# A minibinder against a universal stress protein

The binder covers a largely hydrophobic surface on a universal stress protein from Alphaproteobacteria, formed by the target's last strand and the helices beside it.

Target sequence: MYKHILVATDGSEPAERAMRDGFQLAKLLGAKVSAITVSRPWQAVAPGELMVAFPEEEYMQGIQQLAEENLKKVTEAAAAAGVTCETMHVINDQVYQAIIDAAEKNGCDLLVLGSHGRTGLAQLFLGSETQKVLAHTKIPVLVHR

Starting binder, 63 residues: GEWKTLTKNGVKQEYVIIKEGDIFILIARVEFPNGEVEYFLFFTEEEKDAEDMANLLFEIKSQ

Co-folded model of the target and the binder:
Amino acid sequence: MYKHILVATDGSEPAERAMRDGFQLAKLLGAKVSAITVSRPWQAVAPGELMVAFPEEEYMQGIQQLAEENLKKVTEAAAAAGVTCETMHVINDQVYQAIIDAAEKNGCDLLVLGSHGRTGLAQLFLGSETQKVLAHTKIPVLVHR
Amino acid sequence: GEWKTLTKNGVKQEYVIIKEGDIFILIARVEFPNGEVEYFLFFTEEEKDAEDMANLLFEIKSQ
Repeated sequence: MYKHILVATDGSEPAERAMRDGFQLAKLLGAKVSAITVSRPWQAVAPGELMVAFPEEEYMQGIQQLAEENLKKVTEAAAAAGVTCETMHVINDQVYQAIIDAAEKNGCDLLVLGSHGRTGLAQLFLGSETQKVLAHTKIPVLVHR
Repeated sequence: GEWKTLTKNGVKQEYVIIKEGDIFILIARVEFPNGEVEYFLFFTEEEKDAEDMANLLFEIKSQ
């Protein structure tokens, strides 16, 4: 049986469906949930020349606000489901690695992921970050397509 | 592996467990009374865990 489930969310519909499955499983099993959202650092999104045109502080404030909005929705959904859920915002250039590292640090024994992010084909493809998680962890992974 | 079917409350789950190297893969399709379909993949090193997950998914989806 699973005792601590990690869900990852980027605010997309596939990630939200996976999160709801994670909450339903946690309620059934009496497990706790950790929810992670990952943002990329300024250096990963801005080539050197663009860094002059768009300040790092404005970028970092923007991603923090987006993460807070995403995690607020998670907290509200967990409360509605009657599930204990801790939330995390992590800055990492490699989204899949941040997910795996968080699962390991928190002792999660199940990962629940959406098949793709905001632009993937829901029916045919696993997204690149989901594929990388599958390739780099032995923690059991449930993927909602 | 063999495909199995579970039915309750108008919900039908069809699933199979296959082995790839040291990994067992659950492939599941859940069809709801309104015609909606959901697909799941589950990856684990233990076959029993894959079978247990098939049953857990059916329980949460057929409520």

The binder's fourth strand pairs with the target's V141, V143 and R145 through backbone hydrogen bonds, while its helix lies across the target's Q24, L25, L28 and L29. All structures and binding outcomes here come from a model, and none has been measured.

Each trial mutates the binder and is compared with the working design, the best so far. Mutations are carried forward only where stated.

## Trial 1: E45->Q, E59->M

The binder's loop residue E45 rests against the target's K138, and its helix residue E59 against L28. The double mutant is predicted to bind far better and becomes the working design. Both partners stay the same. Methionine plausibly suits a leucine better than a charged glutamate does, though the mutations are not tested separately.

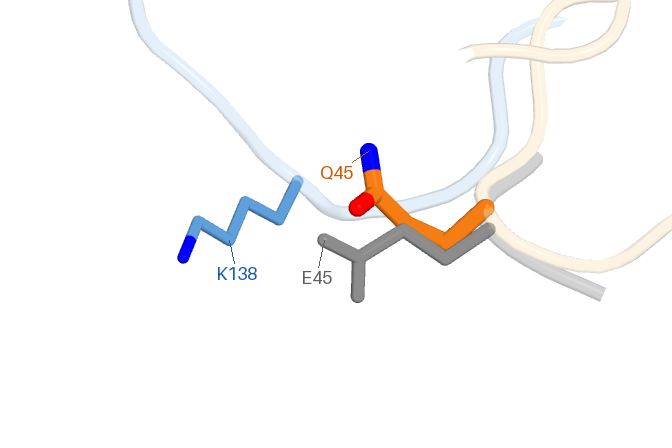
E45->Q beside the target's K138, with the old side chain gray, the new one orange and target residues blue. These views use one predicted model apiece and draw its polar contacts as dashes; the text follows the consensus of the predictions, so the two can differ.

## Trial 2: R29->K, E31->T, F43->Y

R29 and E31, on the binder's third strand, have no lasting hold on the target. F43, on the pairing strand, meets L134 and makes a backbone bond with V141. Predicted binding strengthens greatly, and all three mutations are carried forward. Y43 repeats the phenylalanine's contacts, and K29 and T31 add none, so the contacts leave the gain unexplained.

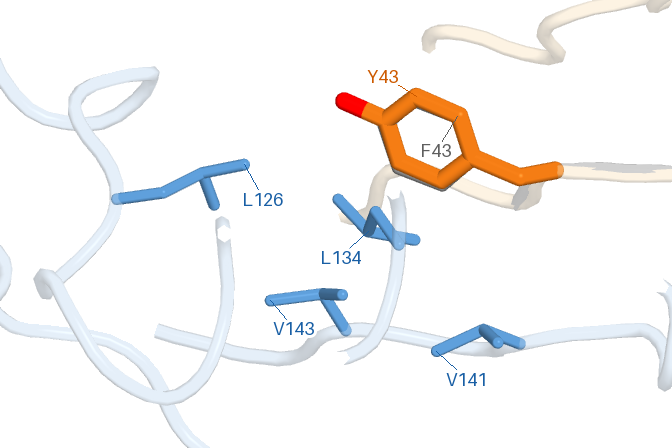
F43->Y with the target's L126, L134, V141 and V143.

## Trial 3: F42->M, D49->Y, L57->T

The binder's F42 nestles among the target's L110, P140, V141 and L142. On the binder's helix, D49 grazes Y2 and L57 touches L142. This variant is far less likely to bind, by the model. M42 only brushes its neighbours, Y49 stays peripheral and T57 loses L142. Looser hydrophobic packing is the likely cost.

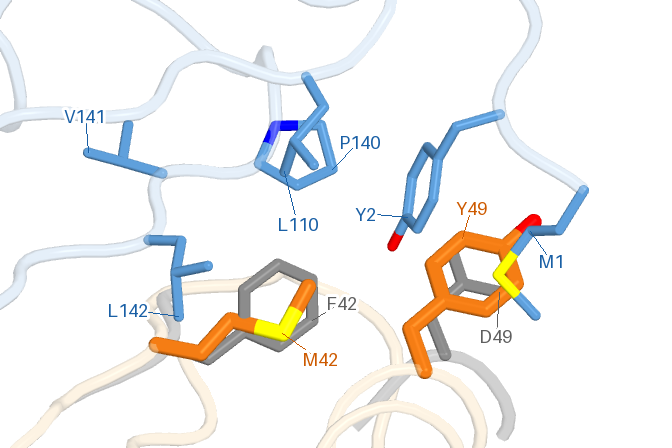
F42->M and D49->Y near the target's Y2, L110, P140 and L142.

## Trial 4: E38->D, F40->R

On the pairing strand, E38 sits near the target's like-charged D21, and F40 contacts D21, L142 and H144. The variant is predicted to bind worse. D38 skims H144, while R40 forms a salt bridge with D21 and a hydrogen bond to H144. Both R40 and the binder's M53 lose L142, suggesting that the polar bonds do not repay the lost packing.

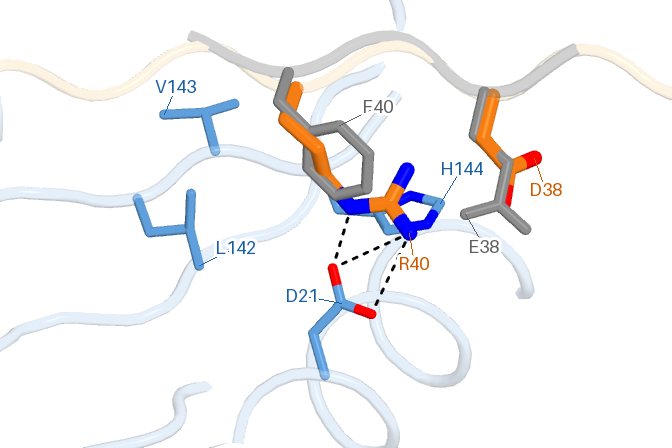
F40->R and E38->D near the target's D21, L142 and H144.

## Trial 5: Y39->D, Y43->L

The binder's Y39 touches the target's Q123 and bonds to R145 through its backbone, while Y43 lies against L134. Predicted binding is about the same. D39 keeps the backbone bond, and L43 still reaches L134. Neither position appears to require a ring.

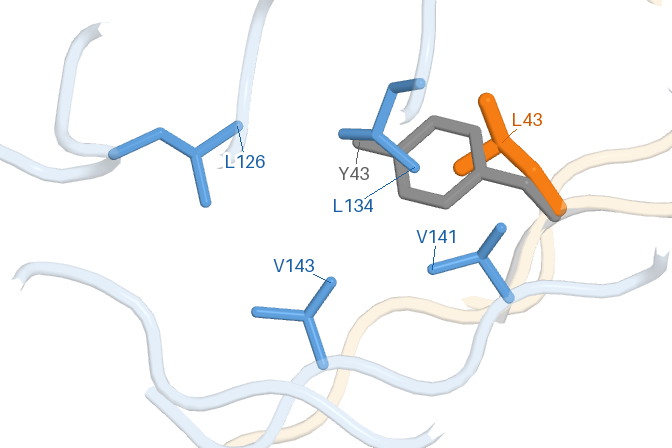
Y43->L with the target's L134, V141 and V143.

## Trial 6: E38->F, Y43->F, D52->E

The binder's E38 lies near the target's D21, Y43 meets L134, and D52, on the helix, touches M1. The mutations are predicted to weaken binding. F38 reaches R17, while F43 and E52 keep their partners. The binder's F40 loses D21 and its I60 shifts from L28 toward D21, but no single cause stands out.

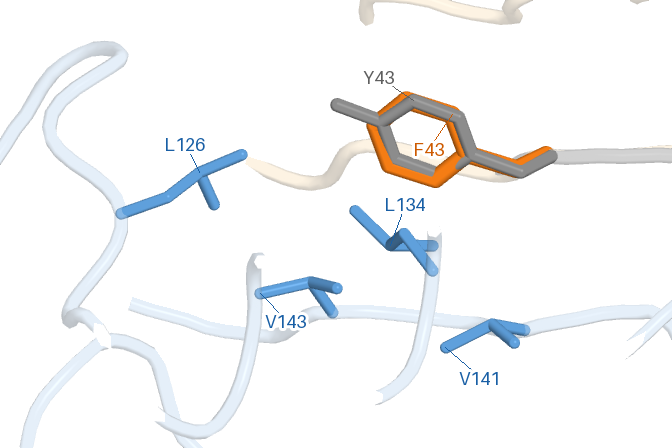
Y43->F among the target's L126, L134 and V141.

## Trial 7: Y43->F, L56->H

Y43 adjoins the target's L134, and L56, on the binder's helix, covers M1, L28 and L29. The pair is predicted to bind far worse. F43 preserves the tyrosine's contacts, whereas H56 keeps the leucines but loses M1. A polar imidazole on this greasy patch is the likelier problem.

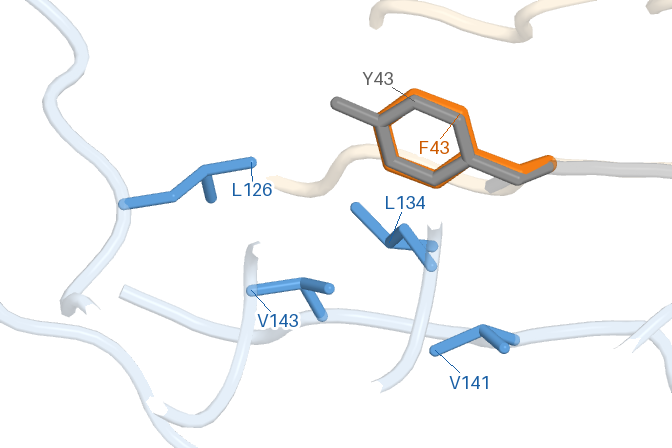
Y43->F beside the target's L134 and V141.

## Trial 8: E38->L, F42->S

The binder's E38 neighbours the target's D21, and F42 fills the space around L110, P140, V141 and L142. By the model, binding becomes far less likely. L38 only grazes H144, and S42 retains just L142. As in trial 3, giving up the ring at 42 probably leaves this hydrophobic space underfilled.

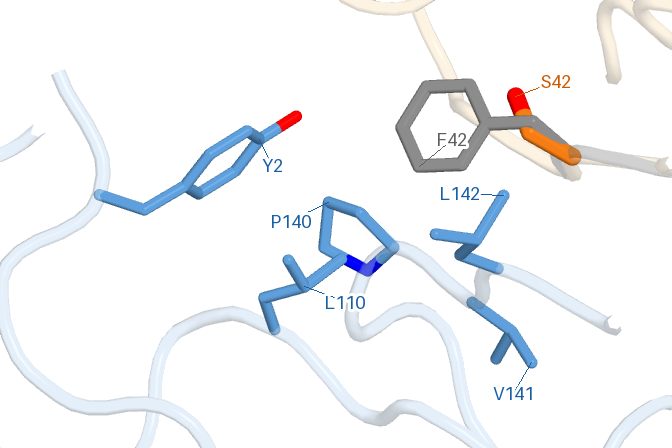
F42->S with the target's L110, P140, V141 and L142.

## Trial 9: T44->A, K61->R

T44, on the pairing strand, brushes the target's P140, and K61, on the helix, forms a salt bridge with D21. Predicted binding weakens. A44 remains marginal, while R61 keeps the bridge and adds a hydrogen bond to Q24. The binder's F40 loses D21 and its F42 loses L110, but whether those shifts cause the decline is unclear.

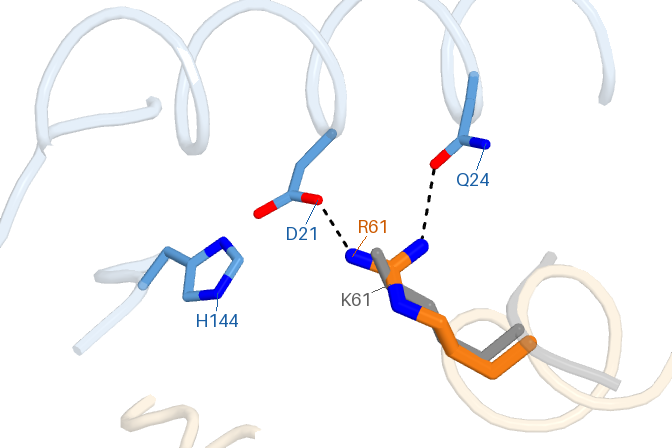
K61->R near the target's D21 and Q24.

## Trial 10: Y43->I, K61->N

The binder's Y43 contacts the target's L134, and K61 pairs with D21. This combination is predicted to bind far worse. I43 keeps L134, but the short, neutral N61 loses touch with the target. The missing salt bridge probably matters, although the isoleucine may share the blame.

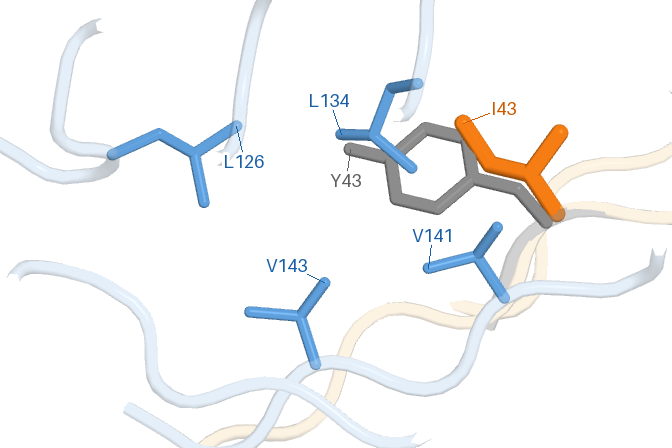
Y43->I with the target's L134, V141 and V143.

## Trial 11: Y39->T, Y43->F

On the pairing strand, Y39 touches the target's Q123 and Y43 touches L134. The variant is about as likely to bind, by the model. T39 gives up Q123, but both backbone bonds persist. The hydroxyl at 43 seems dispensable, which points toward the other mutations as the cause in trials 6 and 7.

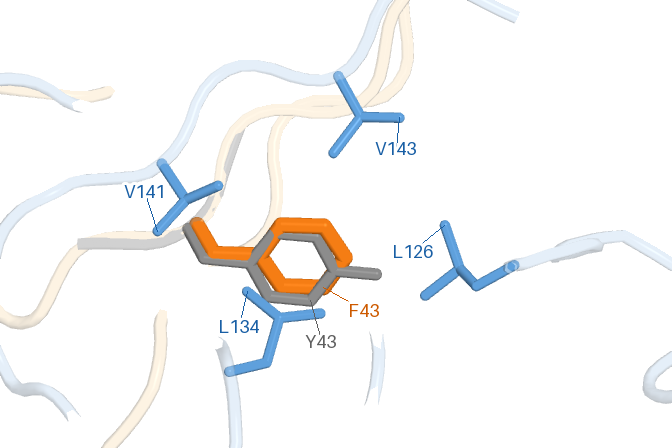
Y43->F next to the target's L134 and V141.

## Trial 12: F40->W, M53->E

The binder's F40 contacts the target's D21, L142 and H144, and its helix residue M53 sits among Y2, L25, L110 and L142. Predicted binding is far worse. The model cannot place the binder reliably, so new contacts are unknown. Burying a glutamate among hydrophobic residues should be costly, and tryptophan may also crowd its site.

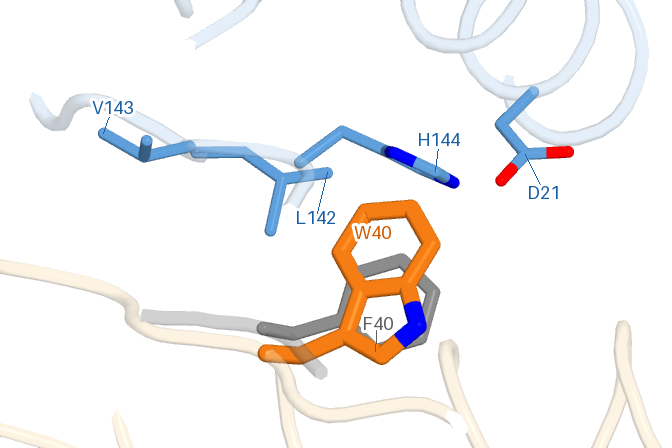
F40->W with the target's D21, L142 and H144.

## Trial 13: L41->A, Y43->F

The binder's L41 touches the target's L124 and makes a backbone bond with V143, while Y43 meets L134. Predicted binding hardly changes. A41 loses L124 but keeps the bond, and F43 extends to L126 and V143. The leucine may be dispensable, or the neighbouring ring may compensate.

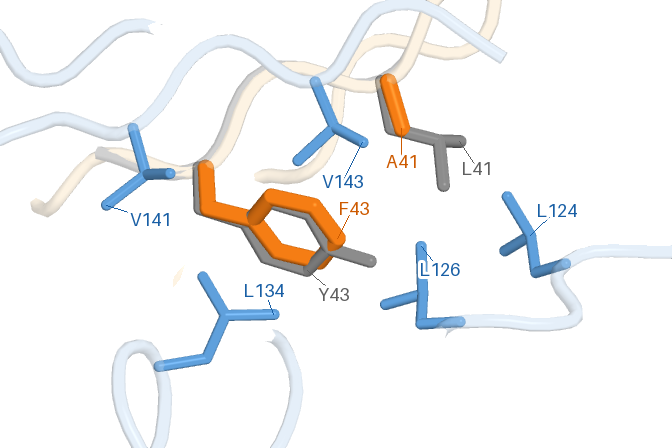
L41->A and Y43->F among the target's L124, L126, L134 and V143.

## Trial 14: Y39->L, Q45->Y, L56->W

The binder's Y39 touches the target's Q123, Q45 touches K138, and L56 covers M1, L28 and L29. The triple mutant is predicted to bind about equally well. L39 leans on R145, Y45 stays with K138, and W56 adds Y2 to the leucine's partners. Position 56 apparently has room for a large, mostly nonpolar ring.

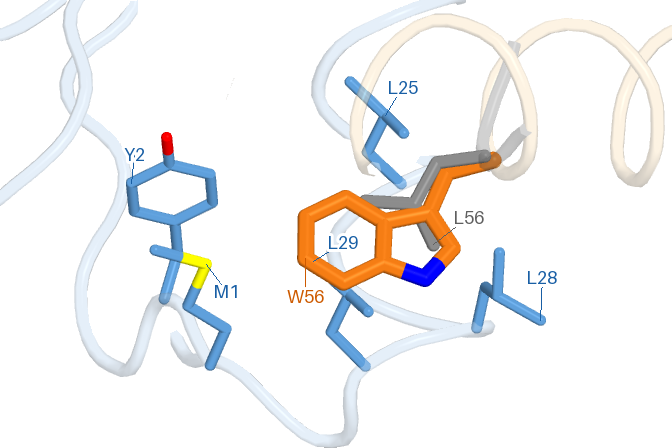
L56->W against the target's M1, Y2, L28 and L29.

## Trial 15: L41->A, Y43->F, D49->A

The binder's L41 and Y43 meet the target's L124 and L134 respectively, and D49 skims Y2. The model finds binding about as likely as before. A41 keeps L124 this time, F43 adds V143, and A49 remains marginal. Since only D49->A separates this from trial 13, the aspartate seems to contribute little.

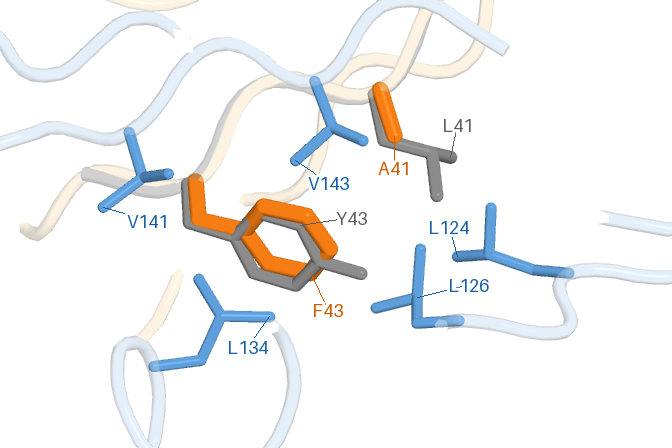
L41->A and Y43->F near the target's L124, L134 and V143.

## Trial 16: Y39->F, Y43->I

The binder's Y39 lies against the target's Q123, and Y43 against L134. The pair is predicted to bind worse. F39 loses Q123, while I43 keeps the tyrosine's contacts. Position 39 has tolerated more drastic changes, so suspicion falls on isoleucine, whose branch near the backbone may fit less well than leucine or a ring.

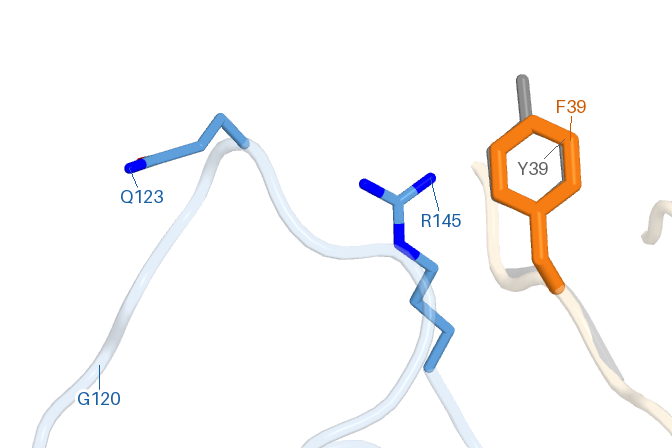
Y39->F with the target's G120, Q123 and R145.

## Trial 17: T44->D, D52->A, I60->T

The binder's T44 grazes the target's P140, D52 touches M1, and I60, on the helix, spans Q24, L25 and L28. The mutations are predicted to weaken binding greatly. D44 presses on P140, A52 loses M1, and T60 keeps its partners. Polar groups beside the proline and leucines could each be costly.

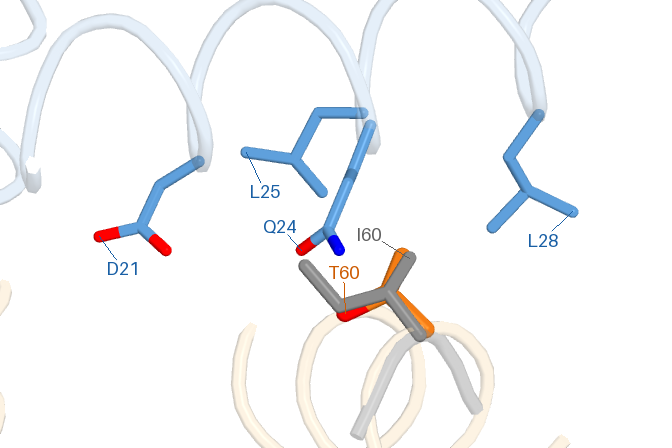
I60->T against the target's Q24, L25 and L28.

## Trial 18: L56->F, I60->R

On the binder's helix, L56 covers the target's M1, L28 and L29, and I60 covers Q24, L25 and L28. This variant is far less likely to bind, by the model. F56 shifts to L25 and L28, while R60 only brushes Q24. Since 56 accepted tryptophan, replacing the hydrophobic side chain at 60 is the likelier cause.

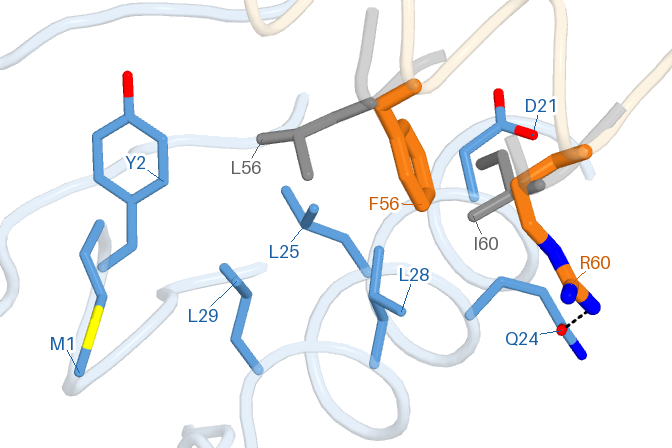
L56->F and I60->R near the target's Q24, L25, L28 and L29.

## The final design and what the target wants

The best design comes from trial 2 and carries R29->K, E31->T, F43->Y, E45->Q and E59->M. It is predicted to bind far better than the start, with a confidently modelled interface.

Final sequence: GEWKTLTKNGVKQEYVIIKEGDIFILIAKVTFPNGEVEYFLFYTQEEKDAEDMANLLFMIKSQ

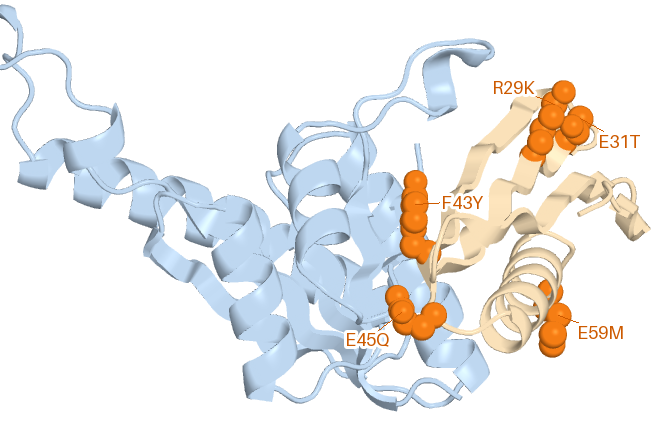
The final complex, with the target pale blue, the binder pale orange and side chains that differ from the start as orange spheres.

The predictions favor a strand paired with the target's V141, V143 and R145, backed by hydrophobic packing, although every trial combines mutations and individual roles are inferred. On the binder, they favor phenylalanines at 40 and 42, with M53 and L57 also enclosing the target's L142. Nonpolar side chains at 56, 59 and 60 suit the target's leucine-rich helix, and lysine at 61 suits its D21.

Binder positions 39, 41 and 49 are more permissive, and 43 accepts tyrosine, phenylalanine or leucine. The predictions argue against isoleucine at 43, a smaller side chain at 42, loss of the charge at 61, and polar or charged residues at 40, 53, 56, 57 and 60, even when they bring new hydrogen bonds.